# Mutating a nanobody against a bacterial endonuclease

Target, a bacterial endonuclease (possibly a single domain of it): MTWHLYILRCCDGSLYTGIARDLQRRLHEHNHGARGARYTRSRRPVCLAYSERFESHGEALRREHQVKRMRREQKLALIRNPGLG

Starting nanobody (VHH, 125 residues): DVQLVESGGGLVQPGGSLRLSCAASGRTYLTPLMGWFRQAPGKAREFVVAIRRFGNSYDAVSLEGRFTISRDNAKNTVYLQINSLRPEDTAVYYCASGLVTGRSGVTTDSQYDYWGQGTLVTVSS

Residues are numbered sequentially along each chain, not by an antibody scheme. None of these binders was made or assayed, so every structure and binding effect is a prediction.

The site spanned a target strand around C47 to R53, with helical residues L23, Q24 and L27 on one side and I79 to P82 on the other. The nanobody's CDR1 lay against the target's Q24, L27, C47 and L48. CDR2 reached R9, C47, A49 and R80 to P82, while CDR3 ran along the strand, hydrogen-bonding with S51. All mutations were in the binder, and the starting design was the first running best.

## Design 1

Changing L to I at position 99 and G to T at position 102, both in CDR3, was predicted to impair binding. L99 had rested against the target's L23 and L48, and both binder residues had hydrogen-bonded through their backbones to its S51. The variant could not be placed reliably. Branching close to the backbone may have disturbed this pairing, but the two mutations could not be separated.

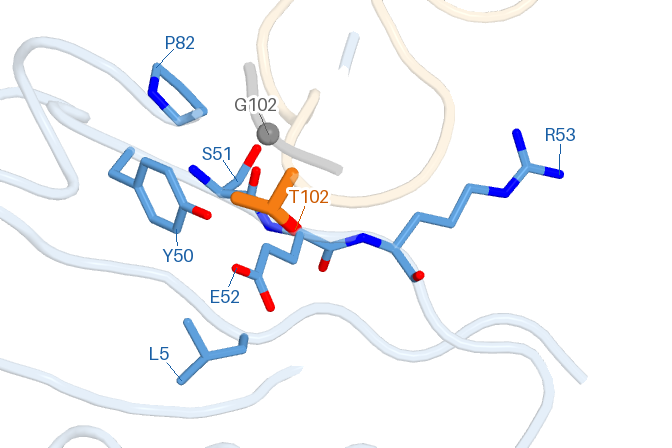
G to T at position 102, laid onto the earlier pose near target Y50, S51 and E52, with the old side chain gray, the new one orange and target residues blue. These views use one predicted model apiece and draw its polar contacts as dashes; the text counts only contacts that most of the models share.

## Design 2

With R to I at position 52 and G to A at position 55, the nanobody was expected to be a much weaker binder. In CDR2, R52 had leaned on the target's P82, while G55 only grazed its I79 and R80. No trustworthy pose emerged. Isoleucine may have lacked the reach of arginine, or the loop may have needed glycine's conformational freedom.

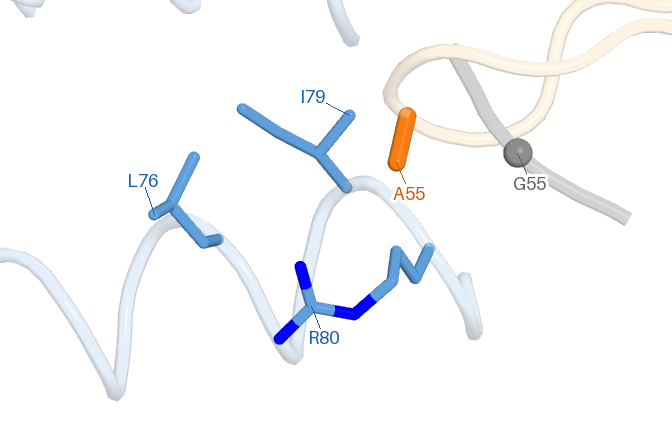
G to A at position 55, with target L76, I79 and R80.

## Design 3

R to K at position 53, together with T to D at position 101, was predicted to diminish binding sharply. The binder's R53 had lain against target C47, and T101 had been closely hydrogen-bonded to target S51. The new complex was too uncertain to interpret. Aspartate cannot donate a side-chain hydrogen bond as threonine does, a plausible cost, though lysine may also have contributed.

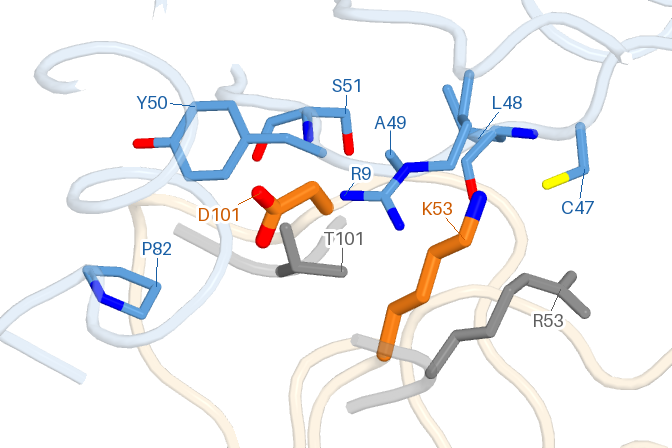
T to D at position 101 and R to K at position 53, laid onto the earlier pose beside target C47 to S51.

## Design 4

The CDR2 mutations R to L at position 53 and G to L at position 55 were predicted to impair binding severely. They altered the residue touching target C47 and added bulk beside target I79 and R80, and no reliable pose resulted. Glycine 55 had also been replaced in design 2, hinting at little room there, although it had never changed alone.

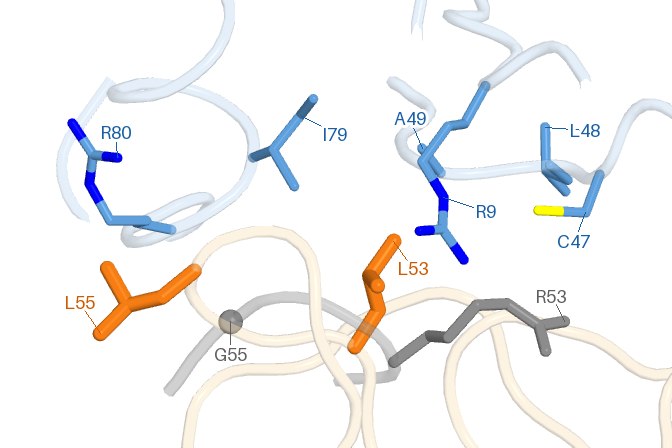
R to L at position 53 and G to L at position 55, with target C47, L48, I79 and R80.

## Design 5

A variant carrying R to N at position 52 and T to V at position 101 was expected to be a weaker binder. Its placement was uncertain. Asparagine offered less surface for the target's P82, while valine kept threonine's shape but lacked a hydroxyl to bond with the backbone of target S51. Either loss could have mattered.

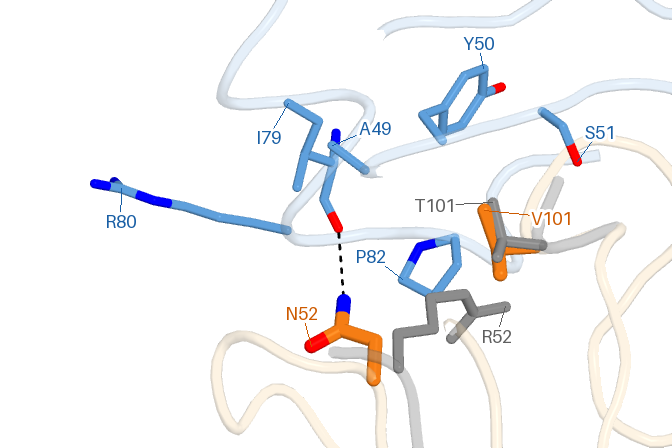
T to V at position 101 and R to N at position 52, with target Y50, S51, R80 and P82.

## Design 6

On its own, L to N at position 99 was predicted to diminish binding greatly. Leucine had sat against the target's L23 and L48, and with asparagine no dependable pose was found. A polar amide probably suited this hydrophobic patch poorly.

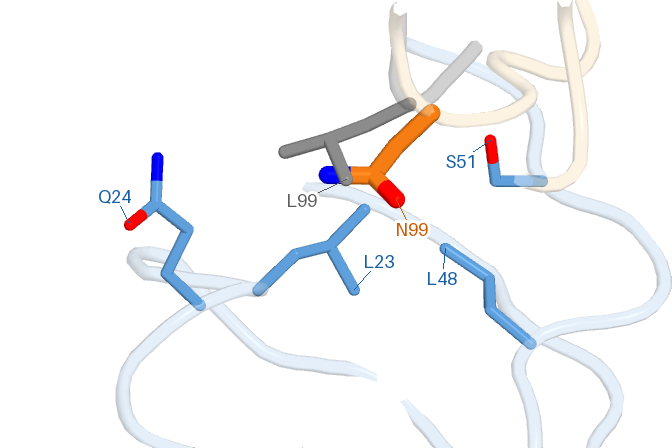
L to N at position 99, laid onto the earlier pose among target L23, Q24, L48 and S51.

## Design 7

R to N at position 103 was predicted to improve binding, and this design became the running best. In CDR3, R103 had formed a salt bridge with target E52 but also sat near the like-charged target R63. N103 stayed against E52 and hydrogen-bonded to the backbone of target R53. That bond and relief from repulsion apparently outweighed the lost salt bridge.

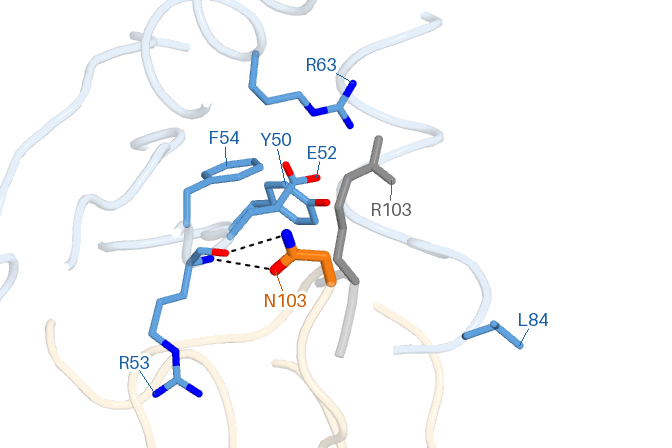
R to N at position 103, with target E52, R53, F54 and R63.

## Design 8

Combining Y to F at position 29 with S to E at position 104 gave what was expected to be a far weaker binder. In CDR1, Y29 had rested on target L27 and C47 and shared a backbone hydrogen bond with L48. In CDR3, S104 had only brushed target R53 and G85. With no reliable pose, the cost could not be assigned to the missing hydroxyl or the added charge.

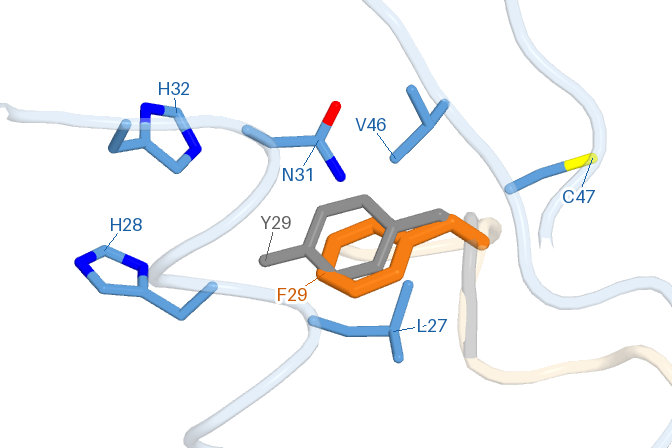
Y to F at position 29, laid onto the earlier pose near target L27, H28 and C47.

## Design 9

Y to L at position 29 and G to F at position 102 were together predicted to impair binding heavily. The variant had no convincing placement. A large ring may have crowded the spot where G102 paired with the backbone of target S51, but the changed side chain against target L27 and C47 could equally have been responsible.

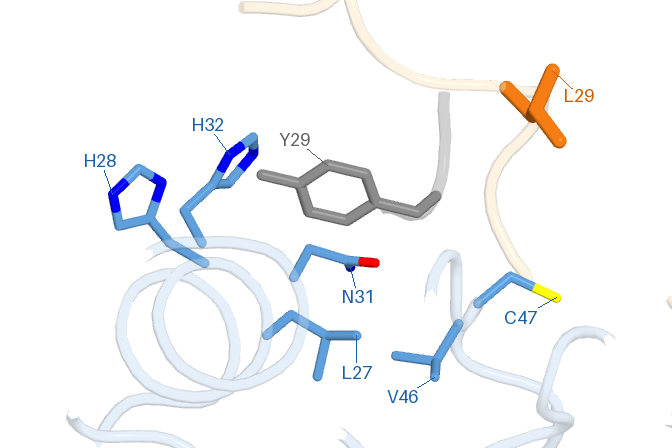
Y to L at position 29, laid onto the earlier pose near target L27, V46 and C47.

## Design 10

The single mutation Y to W at position 29 was predicted to diminish binding. Tryptophan kept the contacts with target L27 and C47 and the backbone bond to L48, and it also reached target H32. The extra contact brought no benefit, and the contacts did not explain the decline.

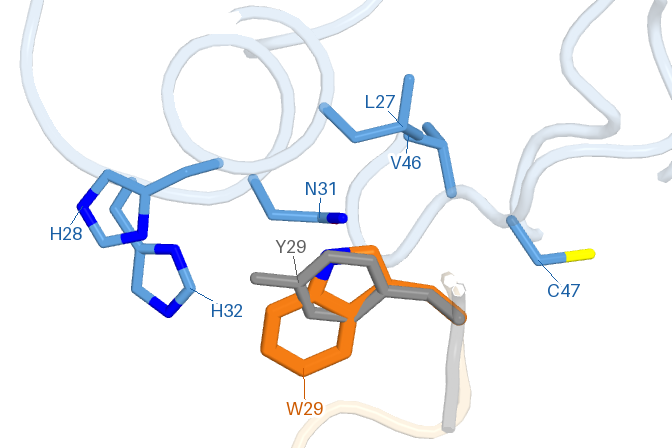
Y to W at position 29, with target L27, H28, H32 and C47.

## Design 11

With P to G at position 32 and N to R at position 103, the design was expected to be a weaker binder. In CDR1, P32 had nestled against target L48, which glycine hardly reached. R103 regained the salt bridge to target E52 but gave up the bond to the backbone of target R53.

Elsewhere, the binder's Y29 and L99 lost their backbone bonds to the target strand. Y29 bonded to target H28 instead, and V100 shifted from target E52 toward L48 and Y50. Arginine had already been the less favored residue in design 7, so glycine's share was unclear.

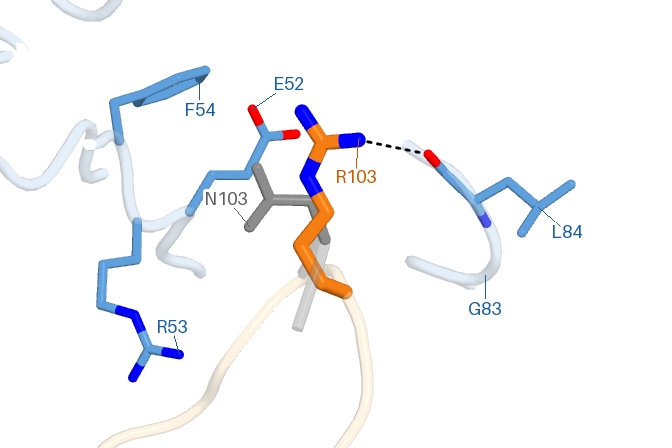
N to R at position 103, with target E52, R53 and F54.

## Design 12

Y to N at position 29, paired with L to T at position 99, was predicted to impair binding greatly. Tyrosine had covered target L27 and C47, and leucine had touched target L23, Q24 and L48. Both replacements were smaller and polar, and may have covered these surfaces poorly, but no pose was firm enough to check.

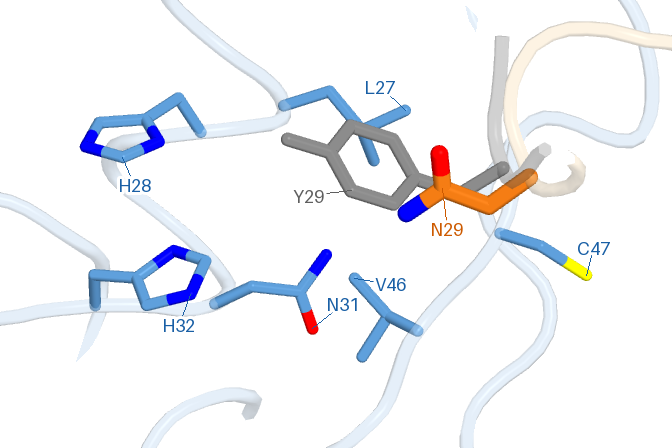
Y to N at position 29, with target L27, N31 and C47.

## Design 13

Y to T at position 29 alone yielded what was expected to be a much weaker binder. The complex could not be modelled with confidence. Threonine's short, branched side chain may have been unable to reach across target L27 and C47.

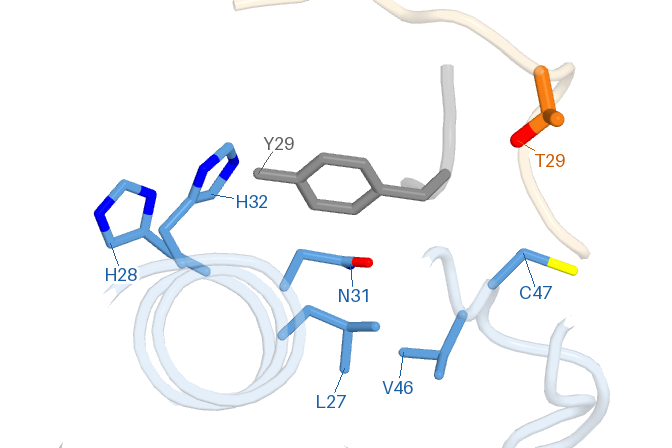
Y to T at position 29, laid onto the earlier pose near target L27, H28 and C47.

## Design 14

Y to E at position 29 and V to G at position 100 were jointly predicted to boost binding. The design became the running best, retaining N103. Like tyrosine, E29 lay against target L27 and C47 and kept the backbone bond to L48. V100 had touched target E52 and R53, whereas G100 only skimmed S51.

The binder's R27 gained a hydrogen bond to the backbone of target Q24, and T101 settled against target S51. However, L99 lost contact with target L48, and L99 and T101 each lost a backbone bond to S51. These mixed changes did not clearly account for the gain.

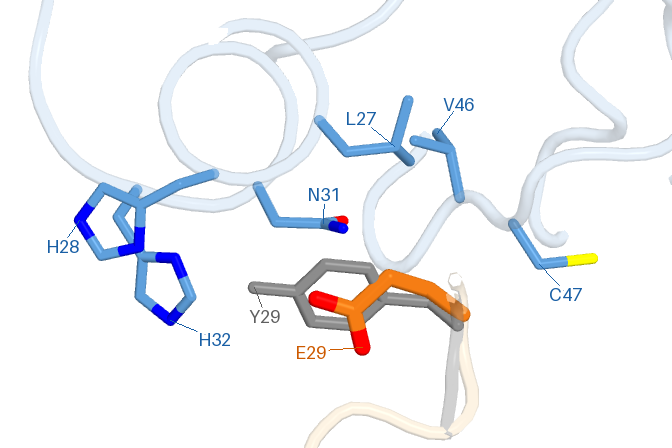
Y to E at position 29, with target L27, H28, H32 and C47.

## Design 15

Reverting E to Y at position 29 was predicted to diminish binding sharply. The glutamate's contacts with target L27, C47 and L48 gave way to an unreliable pose. Because G100 remained, this isolated position 29: glutamate was strongly favored in this background, and glycine alone did not reproduce the previous gain. Why was unclear, since E29 had shown no salt bridge.

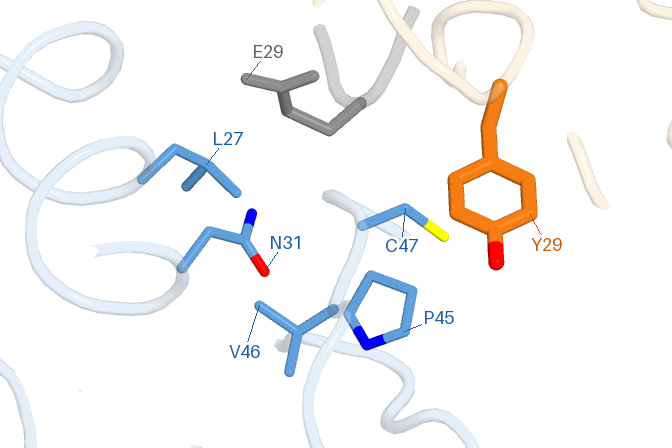
E to Y at position 29, laid onto the earlier pose near target L27, V46 and C47.

## Design 16

After F to V at position 54 and G to Q at position 55, the nanobody was expected to be a far weaker binder. The binder's F54 had spread across target R9, C47 and A49, a surface valine would struggle to cover. Glutamine added bulk beside target I79 and R80. Either could explain the lack of a credible pose.

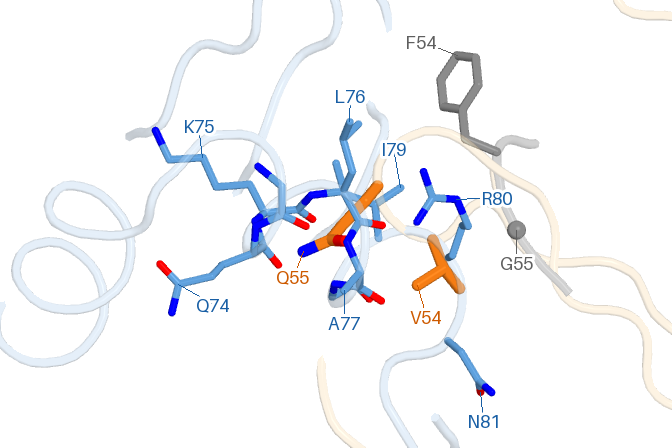
F to V at position 54 and G to Q at position 55, laid onto the earlier pose, with target E73 to N81.

## Design 17

R to Y at position 52, with G to V at position 100, was predicted to improve binding. This became the running best, keeping E29 and N103. Y52 took over arginine's contact with target P82, and aromatic rings often sit well against proline.

V100 again touched target E52 and R53. The binder's L99 and T101 recovered their backbone bonds to target S51, and L99 reached target Q24, although T101 no longer pressed against S51. Valine may have steadied CDR3 along the strand, but neither mutation could be credited alone.

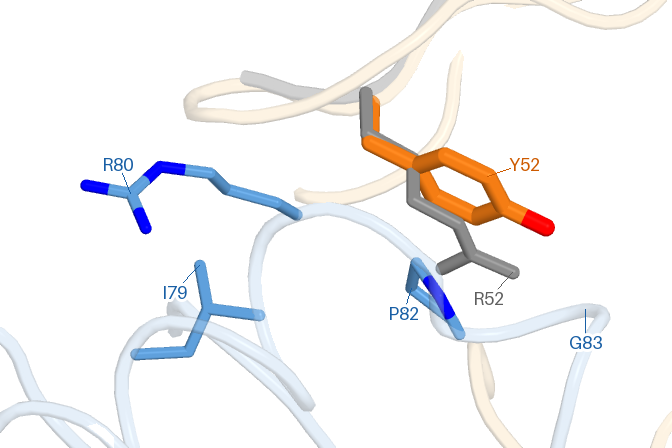
R to Y at position 52, with target I79, R80, P82 and G83.

## Design 18

P to T at position 32 was predicted to impair binding severely. Threonine kept proline's contact with target L48, added a hydrogen bond to its backbone and touched target A49. The binder's L99 gained contacts with target L23 and L48, while T101 lost a backbone bond to target S51. That loss, or the absence of proline's rigidity, may have outweighed the additions.

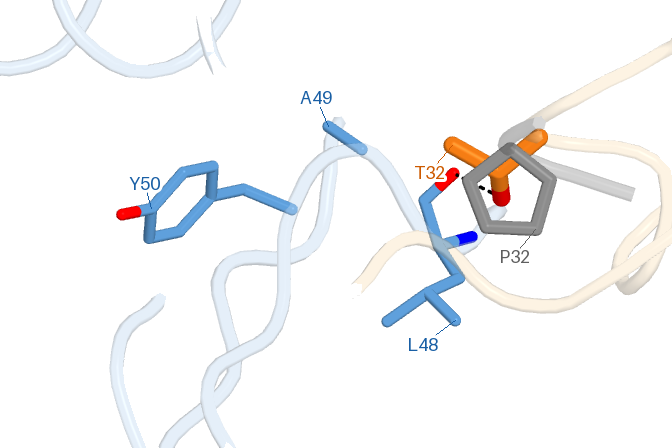
P to T at position 32, with target L48, A49 and Y50.

## The best design

Design 17 was the best overall, with a confidently modelled interface and far stronger predicted binding than the start. It carried Y to E at position 29, R to Y at position 52 and R to N at position 103.

Final sequence: DVQLVESGGGLVQPGGSLRLSCAASGRTELTPLMGWFRQAPGKAREFVVAIYRFGNSYDAVSLEGRFTISRDNAKNTVYLQINSLRPEDTAVYYCASGLVTGNSGVTTDSQYDYWGQGTLVTVSS

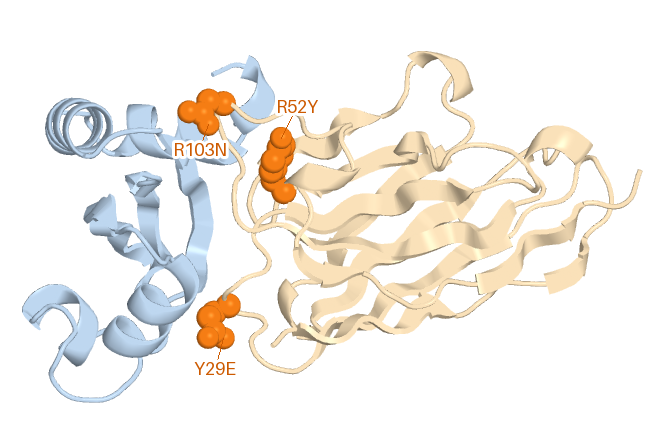
The final complex, with the target pale blue, the binder pale orange and side chains that differ from the start as orange spheres.

## What this target wants

The predictions favor a binder that hydrogen-bonds along the target's strand, from position 29 to L48 and from positions 99, 101 and 102 to S51. In CDR3, they favor hydrophobic L99, hydroxyl-bearing T101, small G102 and neutral N103, which avoids placing a positive charge near target R63. V100 suits the strand, though its benefit was not isolated.

In CDR1, they favor glutamate at 29 against target L27 and C47, and proline at 32 against L48. In CDR2, the favored arrangement has Y52 on target P82, R53 and aromatic F54 over target C47, glycine at 55, and N56 bonding to target R80 and N81. Positions 52 to 55 changed only in pairs, and 56 never changed, so their individual needs are less certain.

The predictions argue most directly against asparagine at 99, threonine or tryptophan at 29, threonine at 32 and arginine at 103, and more tentatively against replacing either glycine. Added contacts alone were no guarantee of better predicted binding.